The target was a DUF4440 domain-containing protein from Micrococcales.

Target sequence: MADDELTGLMRSLEHRFWDAMVERDAAAAAALCDEPTMVAGASGAATIDRAMFTSMLMSDGWVLRSYEITDVVAHRVTDDVAVVAYRVHEDLEVDGEDVALDAADTSTWVRRDGTWVCALHTESILGDAYGRDRARS

Starting minibinder: GPRARLGPFSMFPTFLFLLKNPDNPEFPELPDDVYAFNDDLDPDDIDFSDPDQREAFQKLFRLFLRALMSP

Here is the predicted structure of the unmutated complex.
Amino acid sequence: MADDELTGLMRSLEHRFWDAMVERDAAAAAALCDEPTMVAGASGAATIDRAMFTSMLMSDGWVLRSYEITDVVAHRVTDDVAVVAYRVHEDLEVDGEDVALDAADTSTWVRRDGTWVCALHTESILGDAYGRDRARS
Amino acid sequence: GPRARLGPFSMFPTFLFLLKNPDNPEFPELPDDVYAFNDDLDPDDIDFSDPDQREAFQKLFRLFLRALMSP
């Protein structure tokens, strides 16, 4: 697969996953996850199975309102393994509070029986994740 | 302390880490009622086919989100 075609595929997979999160479509999101998948972020890493992911996604304590993915780059590791990195802007509501953030995200996509699933996703929040770089008033 | 600004790919692993390590000094201590619900779960072996364990997990995640956004 040519590099431009690979990048287009990876961008499409990422948009399908992020759209499923915005829509709270647990079946669509879980279908894009490996079983289990791995996630790593600001305070640690976890192995997450589809049931666990679905439970947290469907919590009424938060919502992903919108996202914007930019600066997508992809690299083919093997015919069945690819990595993608991008910048994402996220607008959320968490426990009734508006949250906005920018991050650098990666995914490792593996093809299993003709279907691509995410085996690992990482997110590195740009700036201080806890707001400690903000001026006090 | 400062408000956390986390998306789902930080909230999920942070919650799961704290569930397994409830006395972590780098994060605000969760409310006592979170720990009461946690007594009914083995964080390394949650049975989501059991509706009581599903509900306990969901309630803990909701309490985590509230604690996360507390000043």

All structures and binding outcomes here were computed, not measured.

## Round 1: positions 9 and 13

In the binder's first helix, Phe9 went to Trp and Pro13 to Ile. Phe9 had sat among the target's Phe17, Trp18, Met21, Val39, His121 and Glu123, and Pro13 against its Val39, Gly44 and Ala45. The predicted outcome was a gain over the start, making this the running best. Trp9 added target Phe53 and a hydrogen bond to His121, while Ile13 covered Val39, Ala40 and Gly41. Fuller packing probably helped, though neither substitution was tested alone.

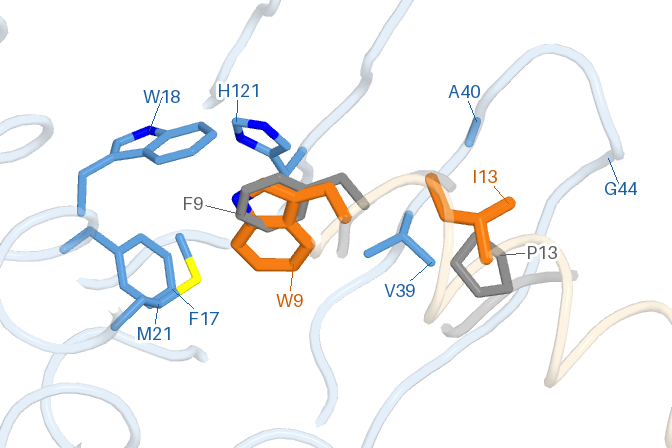
Phe9 to Trp and Pro13 to Ile near target Phe17, Trp18, Val39 and His121, with old side chains gray, new ones orange and target residues blue. Only one of the repeated predictions is pictured each time, with dashes for its possible hydrogen bonds; the text goes by what most predictions agree on, which may be fewer bonds.

## Round 2: positions 9, 11, 15 and 66

The substitutions were Trp9 to His, Met11 to Phe, Phe15 to Ile and Arg66 to Tyr. Besides Trp9's pocket, the old residues touched the target's Trp62 and Val94, Met56, and Asp95, respectively. Binding was expected to fall sharply. All four lost contact, with His9 giving up target Phe17, Val39, Phe53 and the hydrogen bond, perhaps being too small and polar.

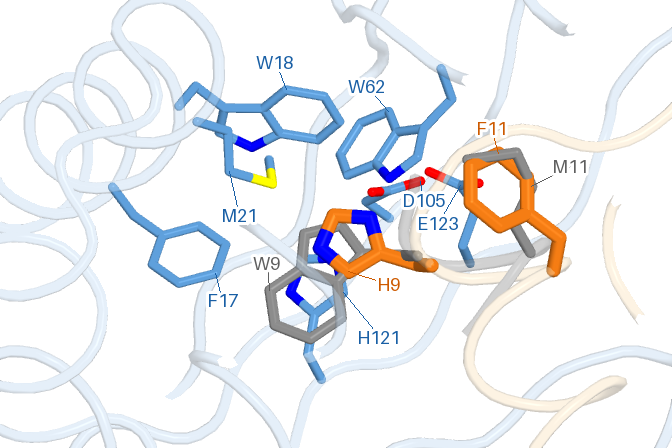
Trp9 to His and Met11 to Phe near target Phe17, Trp62 and His121.

## Round 3: positions 10, 13, 17 and 52

Ser10 went to Glu, Ile13 to Val, Phe17 to Asp and Asp52 to Glu. Ser10 had hydrogen-bonded to the target's Glu123, Ile13 covered its Val39 to Gly41, Phe17 touched its Ser43, and Asp52 had no steady partner. The variant looked neither better nor worse in predicted binding and was not kept. Glu10 reached the target's Ala42 backbone while Asp17 barely met Ser43, so small effects may have cancelled.

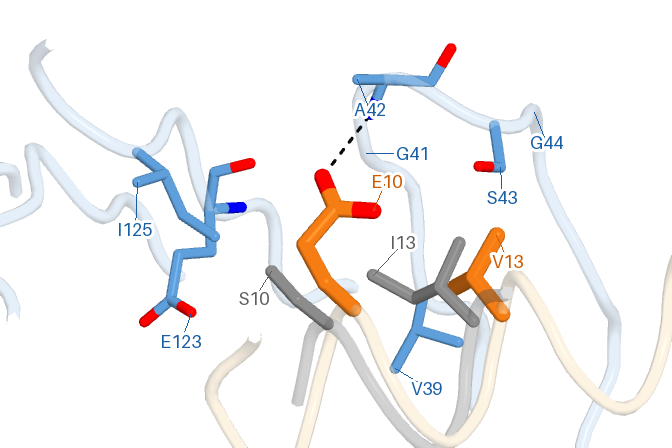
Ile13 to Val and Ser10 to Glu near target Val39, Ala42 and Glu123.

## Round 4: positions 4, 8, 10 and 40

This round combined Ala4 to Ile, Pro8 to Val, Ser10 to Glu and Asp40 to Ala. Ala4 had touched the target's Tyr130, Pro8 its Met21, Trp62, Leu64 and Leu92, and Ser10 its Glu123; Asp40 had no steady contact. The changes seemed to help predicted binding, and all four entered the running best. Val8 reached target Trp18 and made a backbone hydrogen bond to Glu90, plausibly using the amide hydrogen that proline lacks. Glu10 bonded to the target's Ala42 backbone, but it had brought no net gain in round 3.

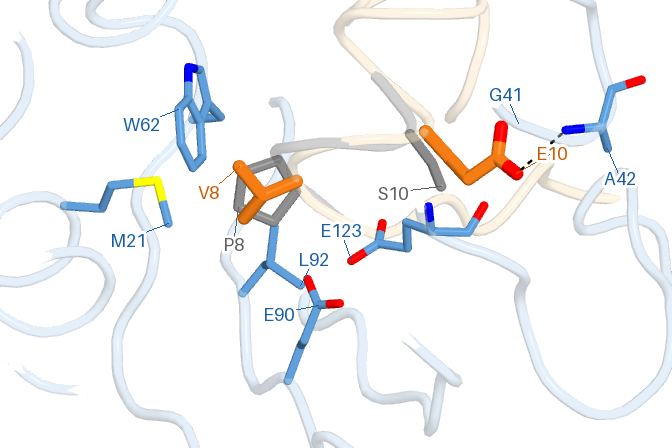
Pro8 to Val and Ser10 to Glu near target Met21, Ala42 and Glu90.

## Round 5: positions 61 and 62

In the second helix, Phe61 went to Ile and Arg62 to Glu. Phe61 had rested on the target's Met56, Ser59 and Trp62, and Arg62 formed a salt bridge with its Asp60. The computed outcome was a large loss. Ile61 missed target Trp62 and Glu62 put a negative charge beside Asp60, so poorer packing and repulsion probably combined.

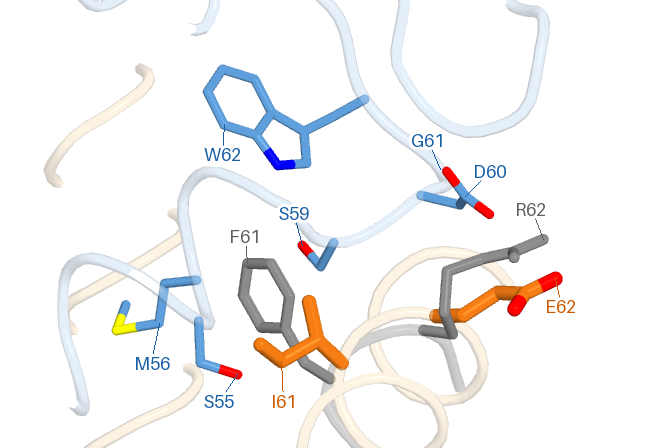
Phe61 to Ile and Arg62 to Glu near target Met56, Asp60 and Trp62.

## Round 6: positions 13, 14, 16 and 29

The substitutions were Ile13 to Leu, Thr14 to Ile, Leu16 to Lys and Glu29 to Asp. On the target, Ile13 had covered Val39 to Gly41, Thr14 hydrogen-bonded to Ser43, Leu16 touched Ala46, Ile48, Met52 and Met56, and Glu29 paired with Arg132. Binding was predicted to drop. Leu13 spread further, but the Ser43 bond and Arg132 salt bridge disappeared. Lys16 left target Ile48 and Met56, a greasy patch probably unsuited to charge.

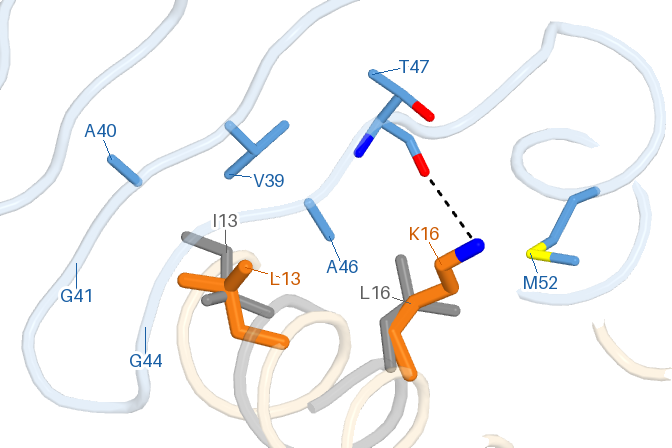
Ile13 to Leu and Leu16 to Lys near target Val39, Ala46 and Met52.

## Round 7: positions 8 and 66

Val8, which touched the target's Trp18, Met21, Trp62 and Leu64, went to Leu, and Arg66, beside its Asp95, went to Leu. The variant was modelled as a much worse binder. Leu8 traded target Trp18 for Leu92, and Leu66 still met Asp95. Lost charge attraction may have mattered, but the contacts hardly explained so large a drop.

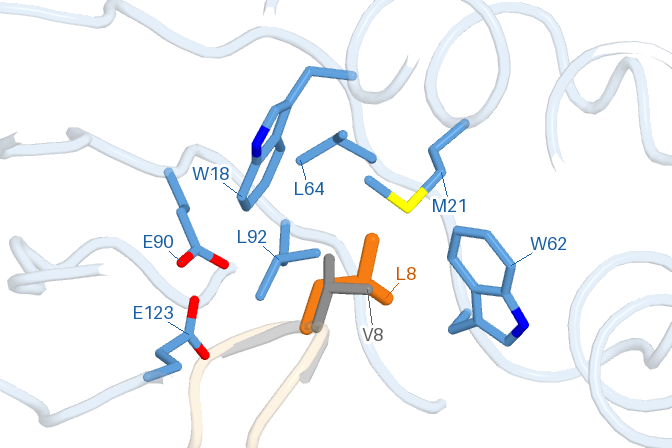
Val8 to Leu near target Trp18, Trp62 and Leu92.

## Round 8: positions 61 and 65

Phe61 went to Leu and Leu65 to Ala. Both had leaned on the target's Trp62, with Leu65 also touching its Gly61 and Val94. The pair seemed to hurt predicted binding. Neither replacement reached Trp62, and Ala65 also lost Val94, suggesting that this surface needed bulk.

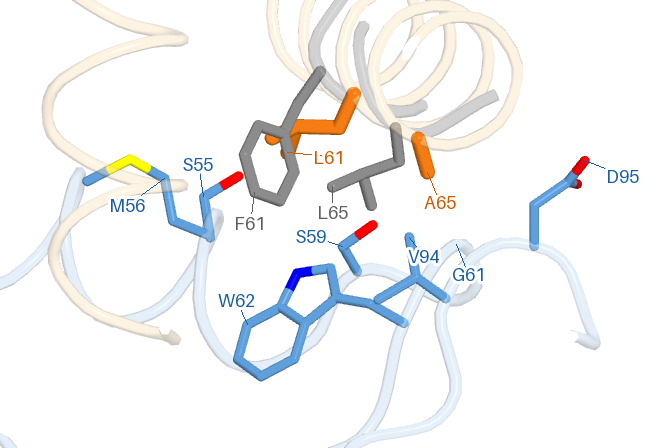
Leu65 to Ala and Phe61 to Leu near target Trp62 and Val94.

## Round 9: positions 4, 8, 13 and 17

Ile4 went to Lys, Val8 to Pro, Ile13 to Val and Phe17 to Ser. Ile4 had grazed the target's Tyr130 to Arg132, Val8 bonded to its Glu90, and the others touched its Val39 to Ser43 stretch. The predicted result was a loss. Pro8 gave up that bond and target Trp18, Met21 and Leu64, a likelier cause than Val13, which had appeared in the neutral round 3.

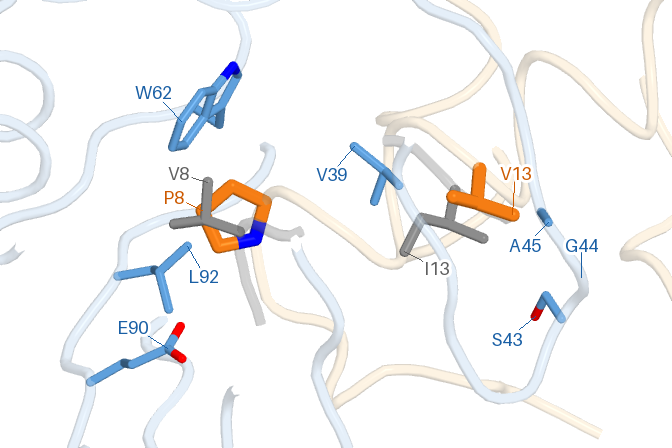
Val8 to Pro and Ile13 to Val near target Val39, Trp62 and Glu90.

## Round 10: positions 11 and 27

Met11, against the target's Trp62 and Val94, went to Lys, and Phe27, against its Tyr130 and Arg132, went to Gln. Binding was expected to weaken. Lys11 kept only Val94 and Gln27 had no steady partner, so both polar replacements probably cost useful packing.

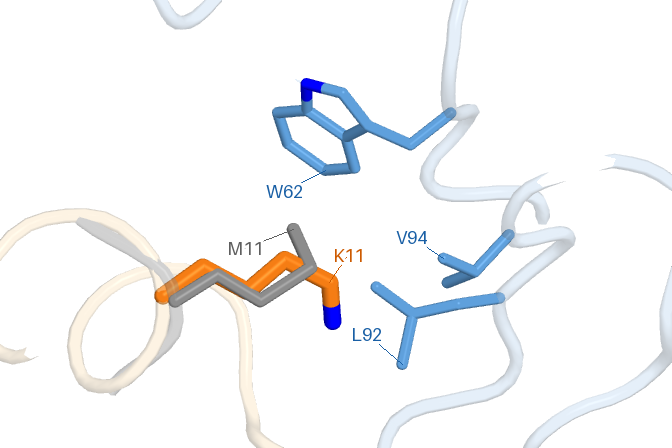
Met11 to Lys near target Trp62, Leu92 and Val94.

## Round 11: positions 8 and 69

Val8 went to Ile and Met69 to Phe. Val8 had sat between the target's Trp18 and Trp62, and Met69 along its Val94, Asp95, Glu97 and Val99. This looked like a far worse binder in the prediction. Ile8 kept every partner and added target Leu92, while Phe69 retained only the valines. A rigid ring may have fitted worse than flexible methionine, though crowding at position 8 was also possible.

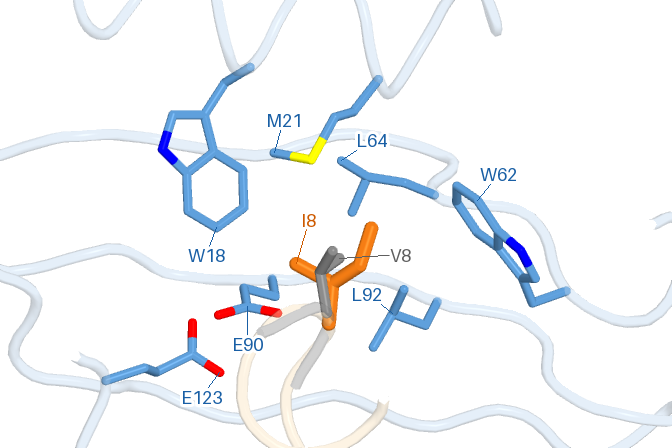
Val8 to Ile near target Trp18, Trp62 and Leu92.

## Round 12: positions 5, 28, 58 and 69

The substitutions were Arg5 to His, Pro28 to Val, Gln58 to Asn and Met69 to Phe. Arg5 had touched the target's Val99 and shared a backbone hydrogen bond with its Gly131. Pro28 and Gln58 grazed target Arg132 and Ser55, and Met69 lay along Val94 to Val99. The set seemed to hurt predicted binding badly. The binder shifted position, the first three replacements made little or no contact, and Phe69 again held only the valines, leaving no single culprit.

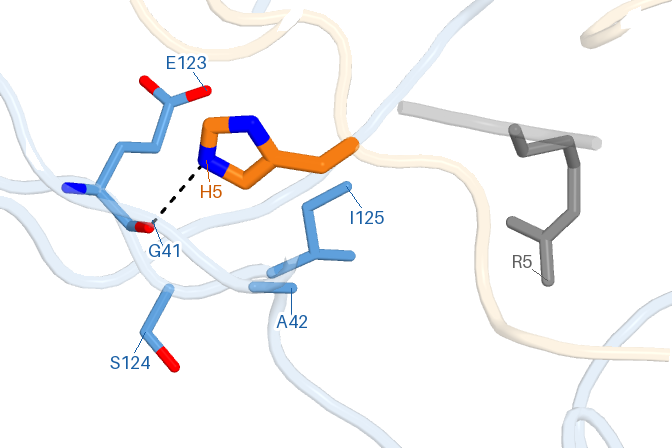
Arg5 to His near target Glu123 and Ile125, with the old binder laid onto the new pose.

## Round 13: positions 7, 46, 58 and 65

Gly7 went to Ser, Ile46 to Leu, Gln58 to Arg and Leu65 to Asn. The first three had barely met the target, whereas Leu65 packed against its Gly61, Trp62 and Val94. The computed outcome was a heavy loss. Ser7 and Arg58 added hydrogen bonds to target Glu123 and Ser59, but Asn65 only grazed Val94. As in round 8, losing leucine's packing probably contributed.

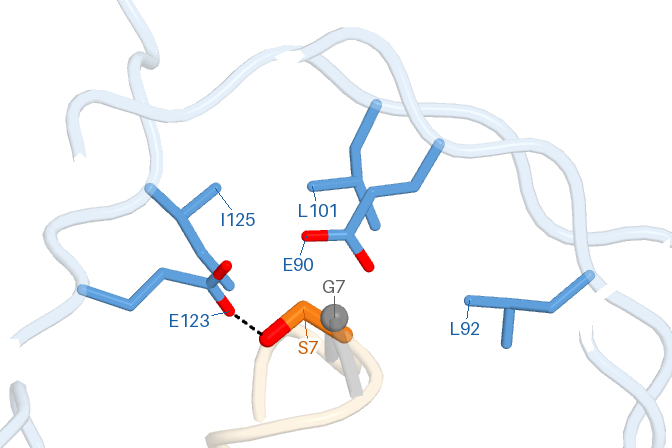
Gly7 to Ser near target Leu101, Glu123 and Ile125.

## Round 14: positions 27, 48, 62 and 66

Phe27 went to Val, Phe48 to Ile, Arg62 to Tyr and Arg66 to Phe. Phe27 had touched the target's Tyr130 and Arg132, Phe48 its Ala51, Met52 and Ser55, and the arginines its Asp60 and Asp95. Binding was predicted to fall steeply. Val27 lost its partners, Ile48 missed Ser55, and the Asp60 salt bridge vanished. Removing two positive charges probably suited this acidic target poorly.

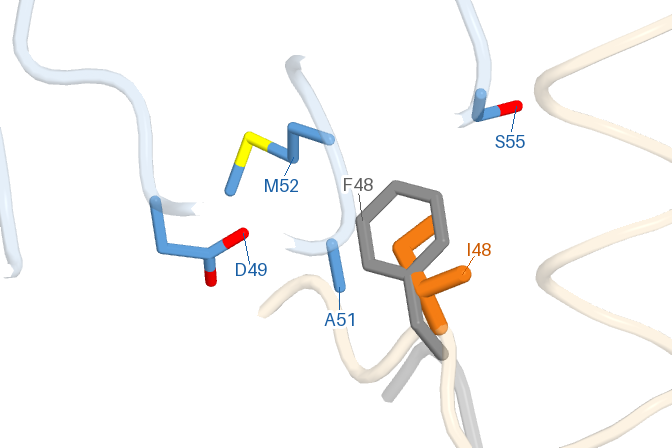
Phe48 to Ile near target Ala51, Met52 and Ser55.

## Round 15: positions 7, 48, 62 and 66

Gly7 went to Val, Phe48 to Ile, Arg62 to Lys and Arg66 to Lys. Gly7 had skimmed the target's Glu90, Leu101, Glu123 and Ile125, Phe48 covered its Ala51, Met52 and Ser55, and the arginines faced its aspartates. The variant was modelled as much worse. Both lysines formed salt bridges and Val7 gained contacts, so the cause was unclear. Val7 may have crowded the neighbouring binder loop, and Ile48 again missed Ser55.

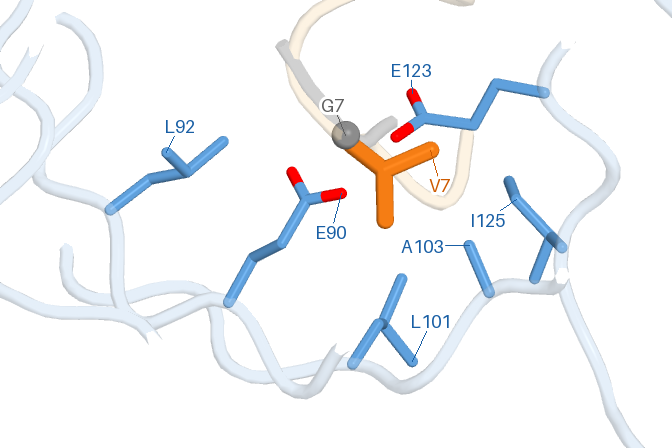
Gly7 to Val near target Glu90, Leu101 and Ile125.

## Round 16: positions 5, 15, 28 and 61

The substitutions were Arg5 to Gln, Phe15 to Leu, Pro28 to Gly and Phe61 to Leu. Arg5 had engaged the target's Val99 and Gly131, Phe15 and Pro28 grazed its Met56 and Arg132, and Phe61 spanned its Met56, Ser59 and Trp62. The changes seemed to harm predicted binding. Gln5 moved to target Ile125 and Leu61 kept only Met56, again suggesting that reaching Trp62 took a ring.

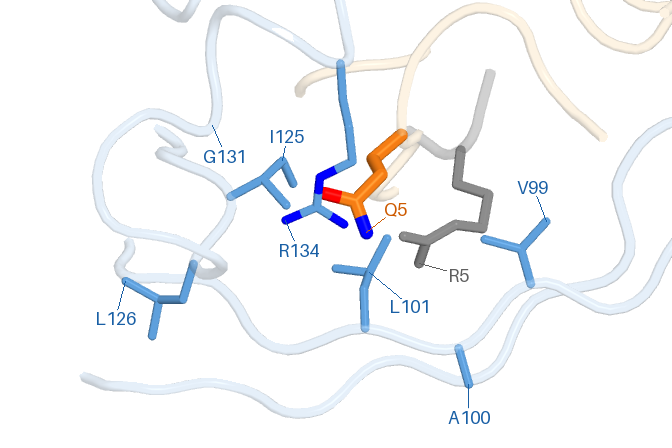
Arg5 to Gln near target Val99, Ile125 and Gly131.

## Round 17: positions 3, 4, 8 and 9

Arg3 went to Lys, Ile4 to Ala, Val8 to Pro and Trp9 to Phe. Arg3 had paired with the target's Glu97, Ile4 grazed its Tyr130, and Val8 and Trp9 bonded to its Glu90 and His121. The predicted outcome was a loss. Lys3 kept the salt bridge, but both hydrogen bonds went, as did packing on target Phe53, probably undoing earlier gains.

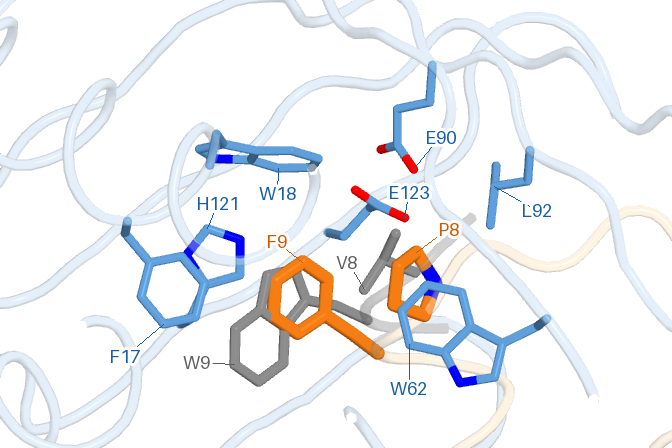
Trp9 to Phe and Val8 to Pro near target Trp18, Glu90 and His121.

## Round 18: positions 9 and 58

Trp9, in the pocket lined by the target's Phe17, Trp18 and Phe53, went to Asn, and Gln58, grazing its Ser55, went to His. Binding was expected to decline. Asn9 bonded to the target's Ala40 backbone and His58 to Ser55, but these bonds apparently could not replace the lost aromatic packing.

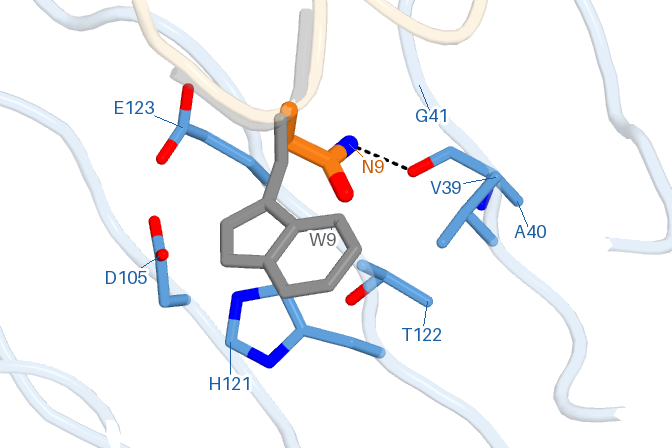
Trp9 to Asn near target Ala40, His121 and Glu123.

## What the target wanted

The best design overall came from round 4 and carried Ile4, Val8, Trp9, Glu10, Ile13 and Ala40, with a confidently modelled interface and better predicted binding than the start.

Final sequence: GPRIRLGVWEMFITFLFLLKNPDNPEFPELPDDVYAFNDALDPDDIDFSDPDQREAFQKLFRLFLRALMSP

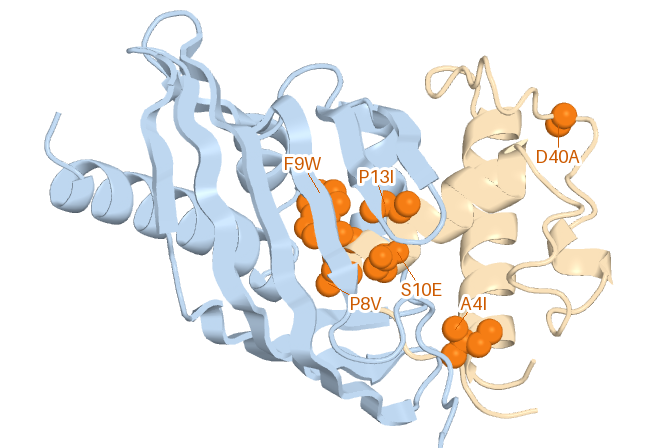
The final complex, with the target pale blue, the binder pale orange and side chains that differ from the start as orange spheres.

Substitutions always came in groups, so individual preferences remained inferences. In the binder's first helix, the predictions favored Trp9 filling the aromatic pocket and bonding to target His121, with Val8 offering a backbone bond to target Glu90. They also favored hydrophobic side chains at 11, 13 and 16, alongside the untested Phe12.

In the second helix, the predictions favored Phe61 and Leu65 against the target's Trp62, flexible Met69 along its Val94 loop, and arginines facing its Asp60 and Asp95. The binder's loops did best with Arg5, Gly7, Phe27 and Phe48 retained. The predictions argued against proline at 8, smaller residues at 9, 61 or 65, charges on the greasy patches, and an acid beside target Asp60. Extra hydrogen bonds did not rescue designs that had lost their main hydrophobic packing.